Engineer: The target is a bacterial cell wall hydrolase SleB domain-containing protein: MLNIESELHELAITTWLESSSEGFCGMLAVAHVILNRVEDKRWPGTIRSVVHQPYQFSCWNSDQGMDNWRAYRLEAIHESPAWKECLKVCCGAYFGFLPDPTDGSCHYLVSEIADRTHWAEGVEPTVVIGAHSFFNNVD

The starting binder is a nanobody: QVQLQESGGGLVQPGGSLRLSCAASGDIRRFYADGWYRQSPGKQRELVATIFIFGLELHVYSVKGRFTISRENAKNAWYLQMNSLKPEDTGVYYCHAGRDRRDSSWGQGTQVTVSS

In silico complex, binder last:
């Protein structure tokens, strides 16, 4: 049985770690990418499995530098003004109250690195939101 | 199946107040988000306010401070208290309840008209 509170927590933590500096629209976009993956056959069928796939979300990478950074961020999470907004955004996305601004994208990256990222080379973004480029056209 | 029924719409003068109610029937024990949308003539339906599990609320900016959403779990109902109404608040108001982004229910709509 899927635990919705646990799934929402995984969505919110990942979205916050990945995009808390991007504001409402940027966080909404990342949340929907995660949800789009859950519904896509190429990806696992739960939020927890999607967000913890190796090398998919750098915030979960297993190395000393990232482990330290993540621990530092999480220790202060309840003091972050963006955390409450992220919870609202993720709930809005998950429960179908805030529509997907990415047109079904399953891939994104920081726009600055698109020309040196193999799968994005020569691919036009579907939409750009804040500092991120989103793609619904990557196999 | 879930059925949602709005009530409390009507004609009101600018500056006035209305209270909308949404009553849910059927299998409603799995809803985790309840809210209100509105649609003005010639415009797309837009979110007005939502109350989520854990008591979190989301309001569209134009109604913040004027509208209050609340939920009465014992009656399977939620409410939109609309104060300081403006002509631009005119439209059909729909209640909405969701279990996830692919499984949600809509009411039939209730007209709110803010006019002299």

How does it sit?

Analyst: All structures and effects here are predictions, with no binding measurements behind them. Numbering runs sequentially along each chain. The binder's Tyr32, Ala33, Phe52 and nearby framework cover a hydrophobic patch around target Phe95 and Phe97. CDR2 lies against two helices, while Arg101 and Arg102 in CDR3 form salt bridges with target Glu39.

Engineer: The first candidate has p.Ile53Leu and p.Phe54Tyr in CDR2, with p.Gly98His and p.Arg102Tyr in CDR3. Besides Arg102's salt bridge, Phe54 touches target Glu5 and Leu8, Gly98 grazes the two phenylalanines, and Ile53 has no steady partner.

Analyst: It scores above the start and becomes the best design so far. Leu53 rests on target Glu5, Tyr54 hydrogen-bonds to it, His98 lies against Phe95 and Phe97, and Tyr102 hydrogen-bonds to Glu39. Added packing and hydroxyls facing acids plausibly help, though no single mutation can be credited.

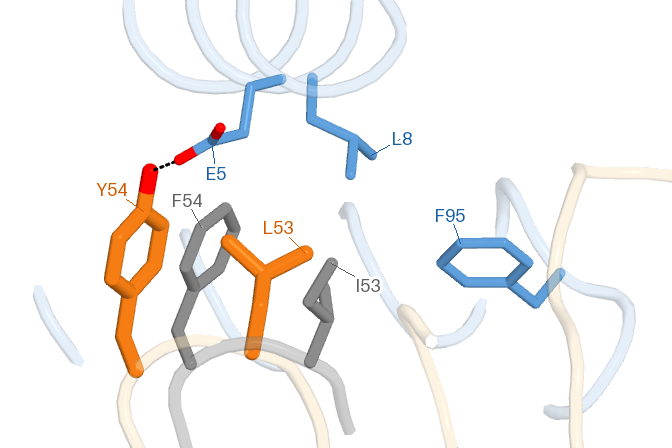
Binder p.Phe54Tyr and p.Ile53Leu near target Glu5, Leu8 and Phe95, with old side chains gray, new ones orange and target residues blue. Only one of the repeated predictions is pictured each time, with dashes for its possible hydrogen bonds; only those that persist from model to model count as bonds in the text.

Engineer: What about p.Asp100Met, p.Arg101Leu and p.Tyr102Val? Asp100 touches target Ile4, the other two engage Glu39, and Arg101 also hydrogen-bonds to the target's Tyr94 backbone.

Analyst: That scores far below the best design so far, with no reliable placement. Leucine and valine cannot make those polar bonds, a likely cause.

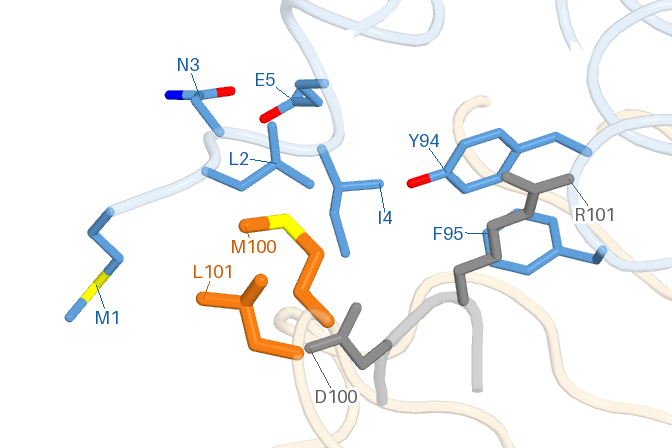
Binder p.Arg101Leu and p.Asp100Met, overlaid on the earlier pose, near target Ile4, Tyr94 and Phe95.

Engineer: Take p.Phe52Trp, p.Leu58Pro, p.His98Phe and p.Asp100Glu. Phe52 contacts target Cys91, Phe52 and His98 share Phe95 and Phe97, Leu58 meets Phe97 and Leu98, and Asp100 meets Ile4.

Analyst: The score falls far below, and the binding position is uncertain. Larger rings might crowd the patch, or proline might distort CDR2.

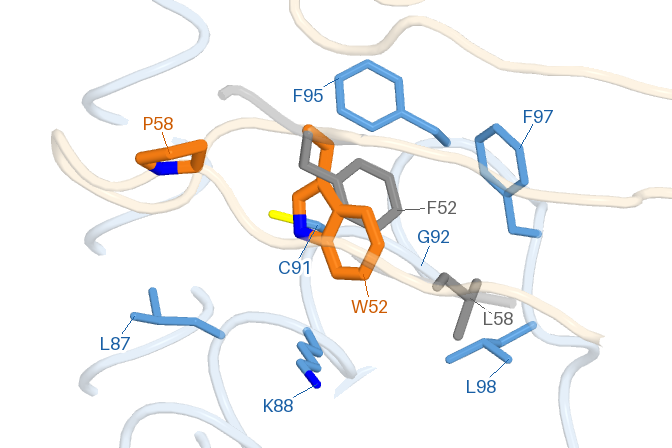
Binder p.Phe52Trp and p.Leu58Pro, overlaid on the earlier pose, near target Cys91, Phe95, Phe97 and Leu98.

Engineer: And p.Leu56Tyr with p.Arg101Gly? Leu56 lies along target Lys84, Leu87 and Lys88, and Arg101 links Glu39 and Tyr94.

Analyst: This pair also scores far below, without a dependable pose. I suspect the missing arginine side chain, though the tyrosine could contribute.

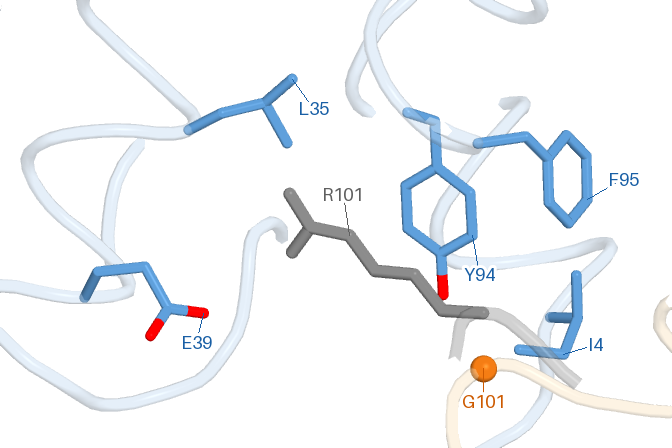
Binder p.Arg101Gly near target Leu35, Glu39 and Tyr94.

Engineer: How does p.Asp100Ser fare alone, at the contact with target Ile4?

Analyst: It scores above the best design so far and replaces it. Serine only brushes target Ile4 and Phe95, so the gain may come from removing a charge beside hydrophobic residues.

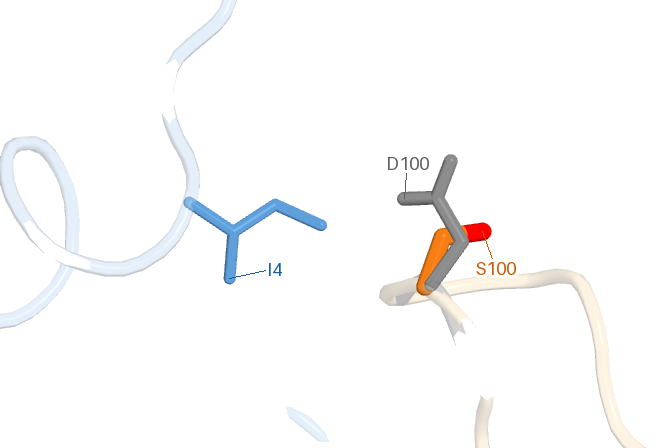
Binder p.Asp100Ser beside target Ile4.

Engineer: Next is p.Tyr54Asp. The tyrosine rests on target Glu5 and hydrogen-bonds to it.

Analyst: That one mutation scores far below, and no trustworthy pose emerges. Aspartate gives up the ring and the hydrogen-bond donor, and probably repels the glutamate.

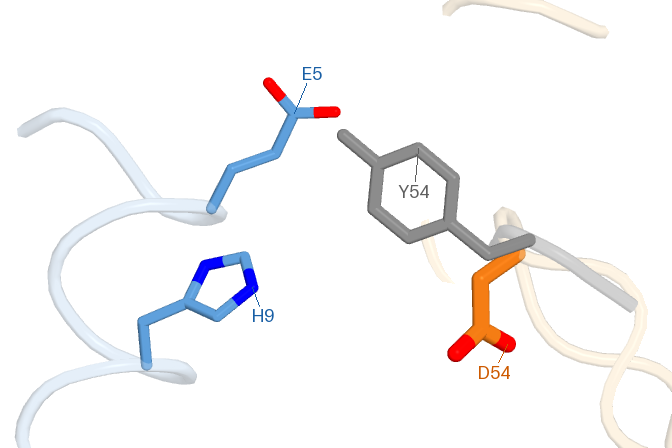
Binder p.Tyr54Asp, overlaid on the earlier pose, near target Glu5 and His9.

Engineer: Consider p.Tyr32Leu, p.Arg101Gln and p.Tyr102Asp. Tyr32, in CDR1, covers target Ile4 and Phe95, while the other two hold Glu39.

Analyst: Together they score far below, with the placement unresolved. Glutamine cannot form the salt bridge, and aspartate would bring a like charge toward target Glu39. The lost Tyr32 ring may matter too.

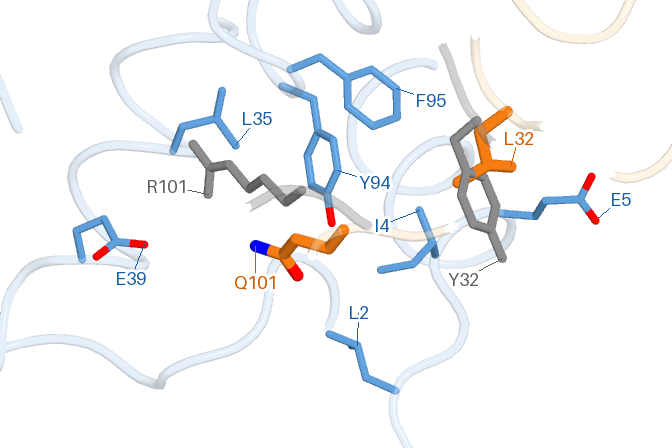
Binder p.Arg101Gln and p.Tyr32Leu near target Ile4, Glu39, Tyr94 and Phe95.

Engineer: What of p.Tyr32Ser, p.Phe52Ile, p.Leu53Phe and p.Leu58Ile? In order, the old residues touch target Ile4 and Phe95; Cys91 and both phenylalanines; Glu5; and Leu98.

Analyst: The candidate scores far below. Phe53 spreads across target Ile4, Glu5, Leu8 and Cys91, but Ser32 keeps only Phe95, Ile52 keeps only Cys91, and Ile58 makes glancing contacts. Framework Tyr37 also leaves target Phe97. Thinner coverage of the aromatic patch seems to outweigh the gains.

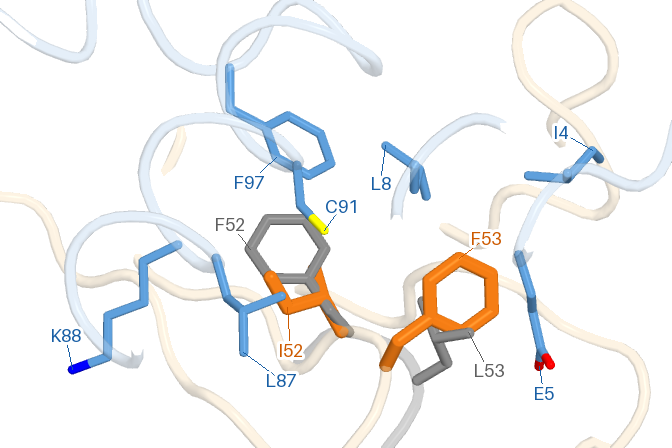
Binder p.Phe52Ile and p.Leu53Phe near target Glu5, Leu8, Cys91 and Phe97.

Engineer: Now p.Ala33Lys, p.Thr50Ser, p.Tyr54Arg and p.Arg101His. Ala33 and Thr50 sit against target Phe97, Ala33 also against Phe95, Tyr54 bonds to Glu5, and Arg101 to Glu39 and Tyr94.

Analyst: They score far below and yield no convincing pose. Lysine may be too long and charged for the patch, and histidine is a short, mostly neutral substitute for arginine.

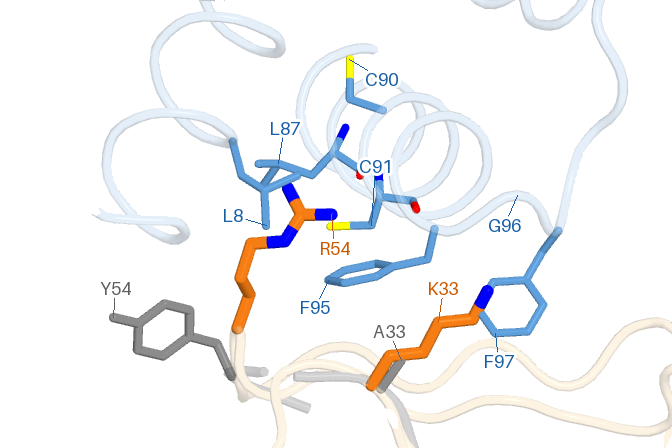
Binder p.Tyr54Arg and p.Ala33Lys, overlaid on the earlier pose, near target Leu8, Cys91, Phe95 and Phe97.

Engineer: How about p.Tyr32Phe, p.Ala33Ser, p.Phe52Met and p.Leu56Tyr? The first three positions cover the target's Phe95 patch, and Leu56 touches Lys84, Leu87 and Lys88.

Analyst: This scores about level with the best design so far, which stays. Phe32 keeps target Ile4 and Phe95, Ser33 keeps Phe97, Met52 meets Cys91, Gly92 and Phe97, and Tyr56 meets Leu87 and Lys88. Coverage seems largely preserved. Tolerating Tyr56 here also points to Gly101 as the trouble in their earlier pairing.

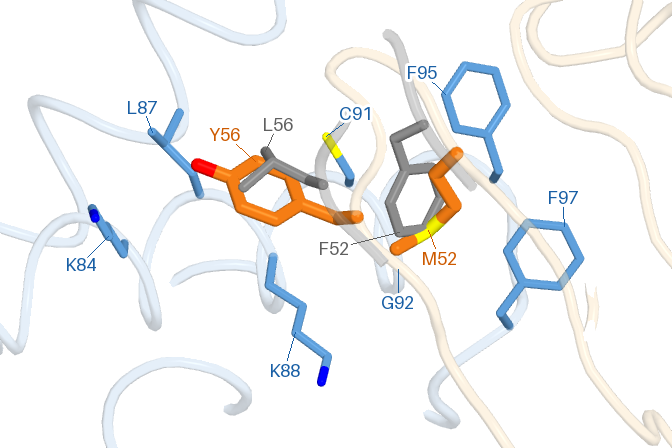
Binder p.Phe52Met and p.Leu56Tyr near target Leu87, Lys88, Cys91 and Phe97.

Engineer: Then p.Asp34Met, p.Glu57Thr and p.Ser100Ala? Asp34 has no steady target contact, Glu57 grazes target Lys88, and Ser100 skims Ile4 and Phe95.

Analyst: These score above the best design so far and carry forward. The new residues touch as little as the old, and His98 loses target Phe97, so contacts don't explain it. Shedding two negative charges might help.

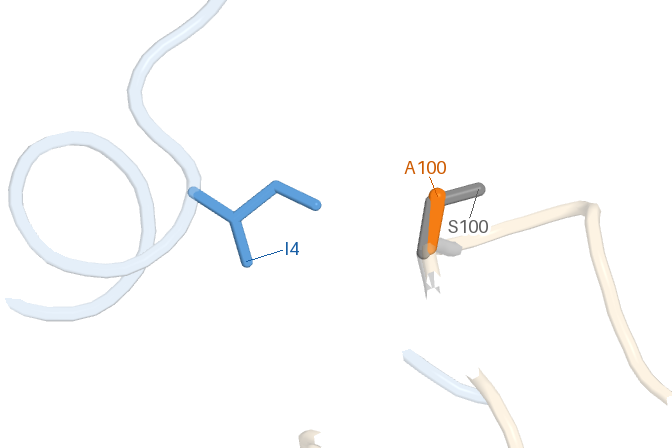
Binder p.Ser100Ala beside target Ile4.

Engineer: In CDR2, what do p.Gly55Asp and p.Leu58Asn do? Gly55 has no steady partner, and Leu58 touches target Leu98.

Analyst: The pair scores above, giving a new best design so far. Asp55 stays off the target and Asn58 just reaches target Lys88. Binder His98 regains target Phe97 and hydrogen-bonds to the Phe95 backbone, while binder Phe52 loses Phe95. The benefit may therefore be indirect.

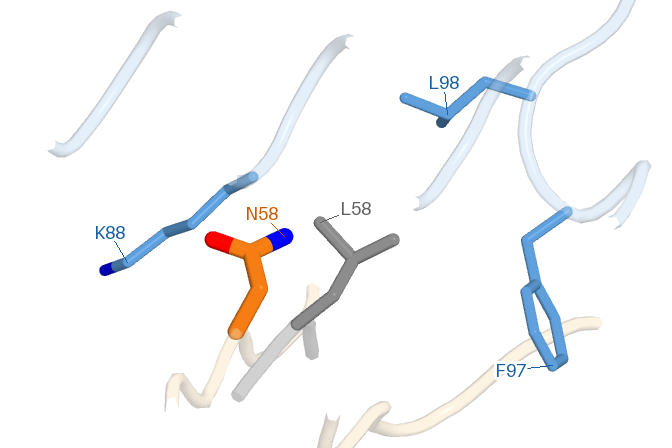
Binder p.Leu58Asn near target Lys88, Phe97 and Leu98.

Engineer: Take p.Gly35Asp, p.Leu56Phe and p.Arg101Leu. Gly35 grazes target Phe97, Leu56 touches Leu87, and Arg101 still holds Glu39 and Tyr94.

Analyst: The result scores far below, with no settled pose. The salt bridge is again impossible, and aspartate beside target Phe97 could add a penalty.

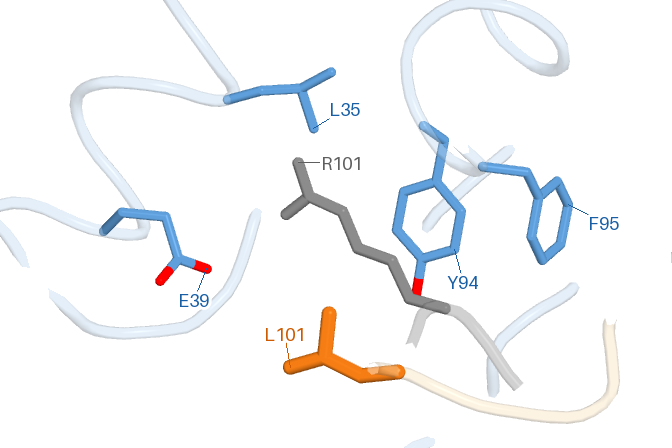
Binder p.Arg101Leu, overlaid on the earlier pose, near target Leu35, Glu39 and Tyr94.

Engineer: And p.Thr57Trp alone? Thr57's backbone now hydrogen-bonds to target Lys88.

Analyst: It scores far below. Trp57 finds no steady partner, and although Tyr32 gains target Glu5, Tyr54 loses target His9 and Leu56 loses Leu87. The bulky ring may shift CDR2.

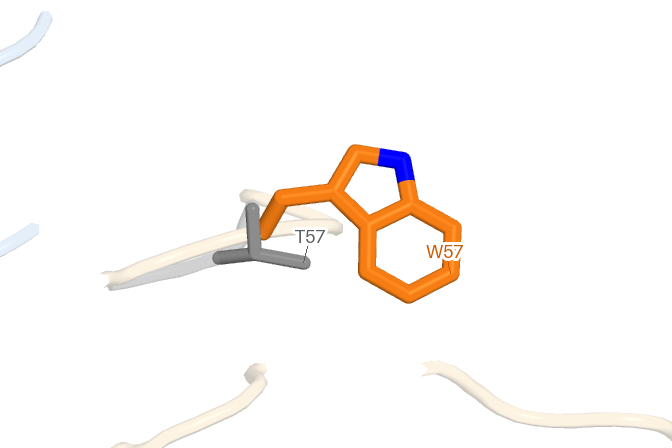
Binder p.Thr57Trp, with no target residue close enough to draw.

Engineer: What about p.Leu56Trp, where leucine rests on target Leu87?

Analyst: That scores far below as well. Trp56 reaches target Leu87 and Cys91, and Phe52 regains Phe95, but Tyr54 stops packing against Glu5 and His9. Tryptophan's extra bulk probably displaces that neighbor.

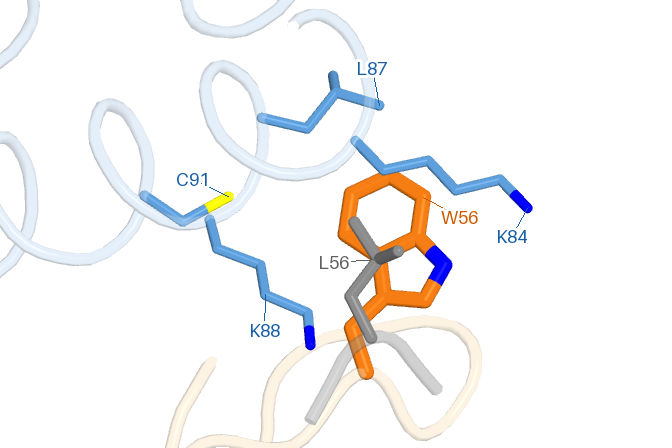
Binder p.Leu56Trp near target Lys84, Leu87, Lys88 and Cys91.

Engineer: Which design is best overall?

Analyst: The one completed by p.Gly55Asp and p.Leu58Asn, which scores far above the start and has a confidently predicted interface: QVQLQESGGGLVQPGGSLRLSCAASGDIRRFYAMGWYRQSPGKQRELVATIFLYDLTNHVYSVKGRFTISRENAKNAWYLQMNSLKPEDTGVYYCHAHRARYDSSWGQGTQVTVSS

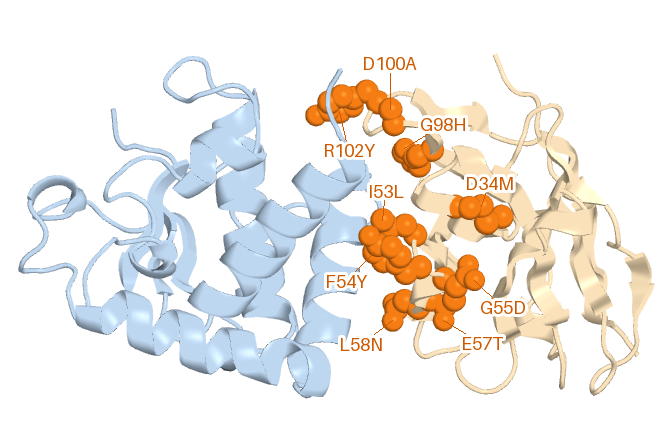
The final complex, with the target pale blue, the binder pale orange and side chains that differ from the start as orange spheres.

Engineer: So what does this target want from a binder?

Analyst: The predictions favor close, mostly hydrophobic coverage of target Phe95 and Phe97. On the binder, that means a ring at 32, a small residue at 33, phenylalanine or perhaps methionine at 52, and His98, supported by Tyr37, Leu47 and Thr50. Target Glu5 suits Leu53 and Tyr54, while Glu39 suits Arg101 and Tyr102. Every candidate lacking Arg101 scores far below, although each carries other mutations too. The predictions also favor a small, neutral residue at 100, and Leu56 and Thr57 against target Leu87 and Lys88. They argue against aspartate at 54, tryptophan at 56 or 57, and extra contacts gained at the expense of these anchors.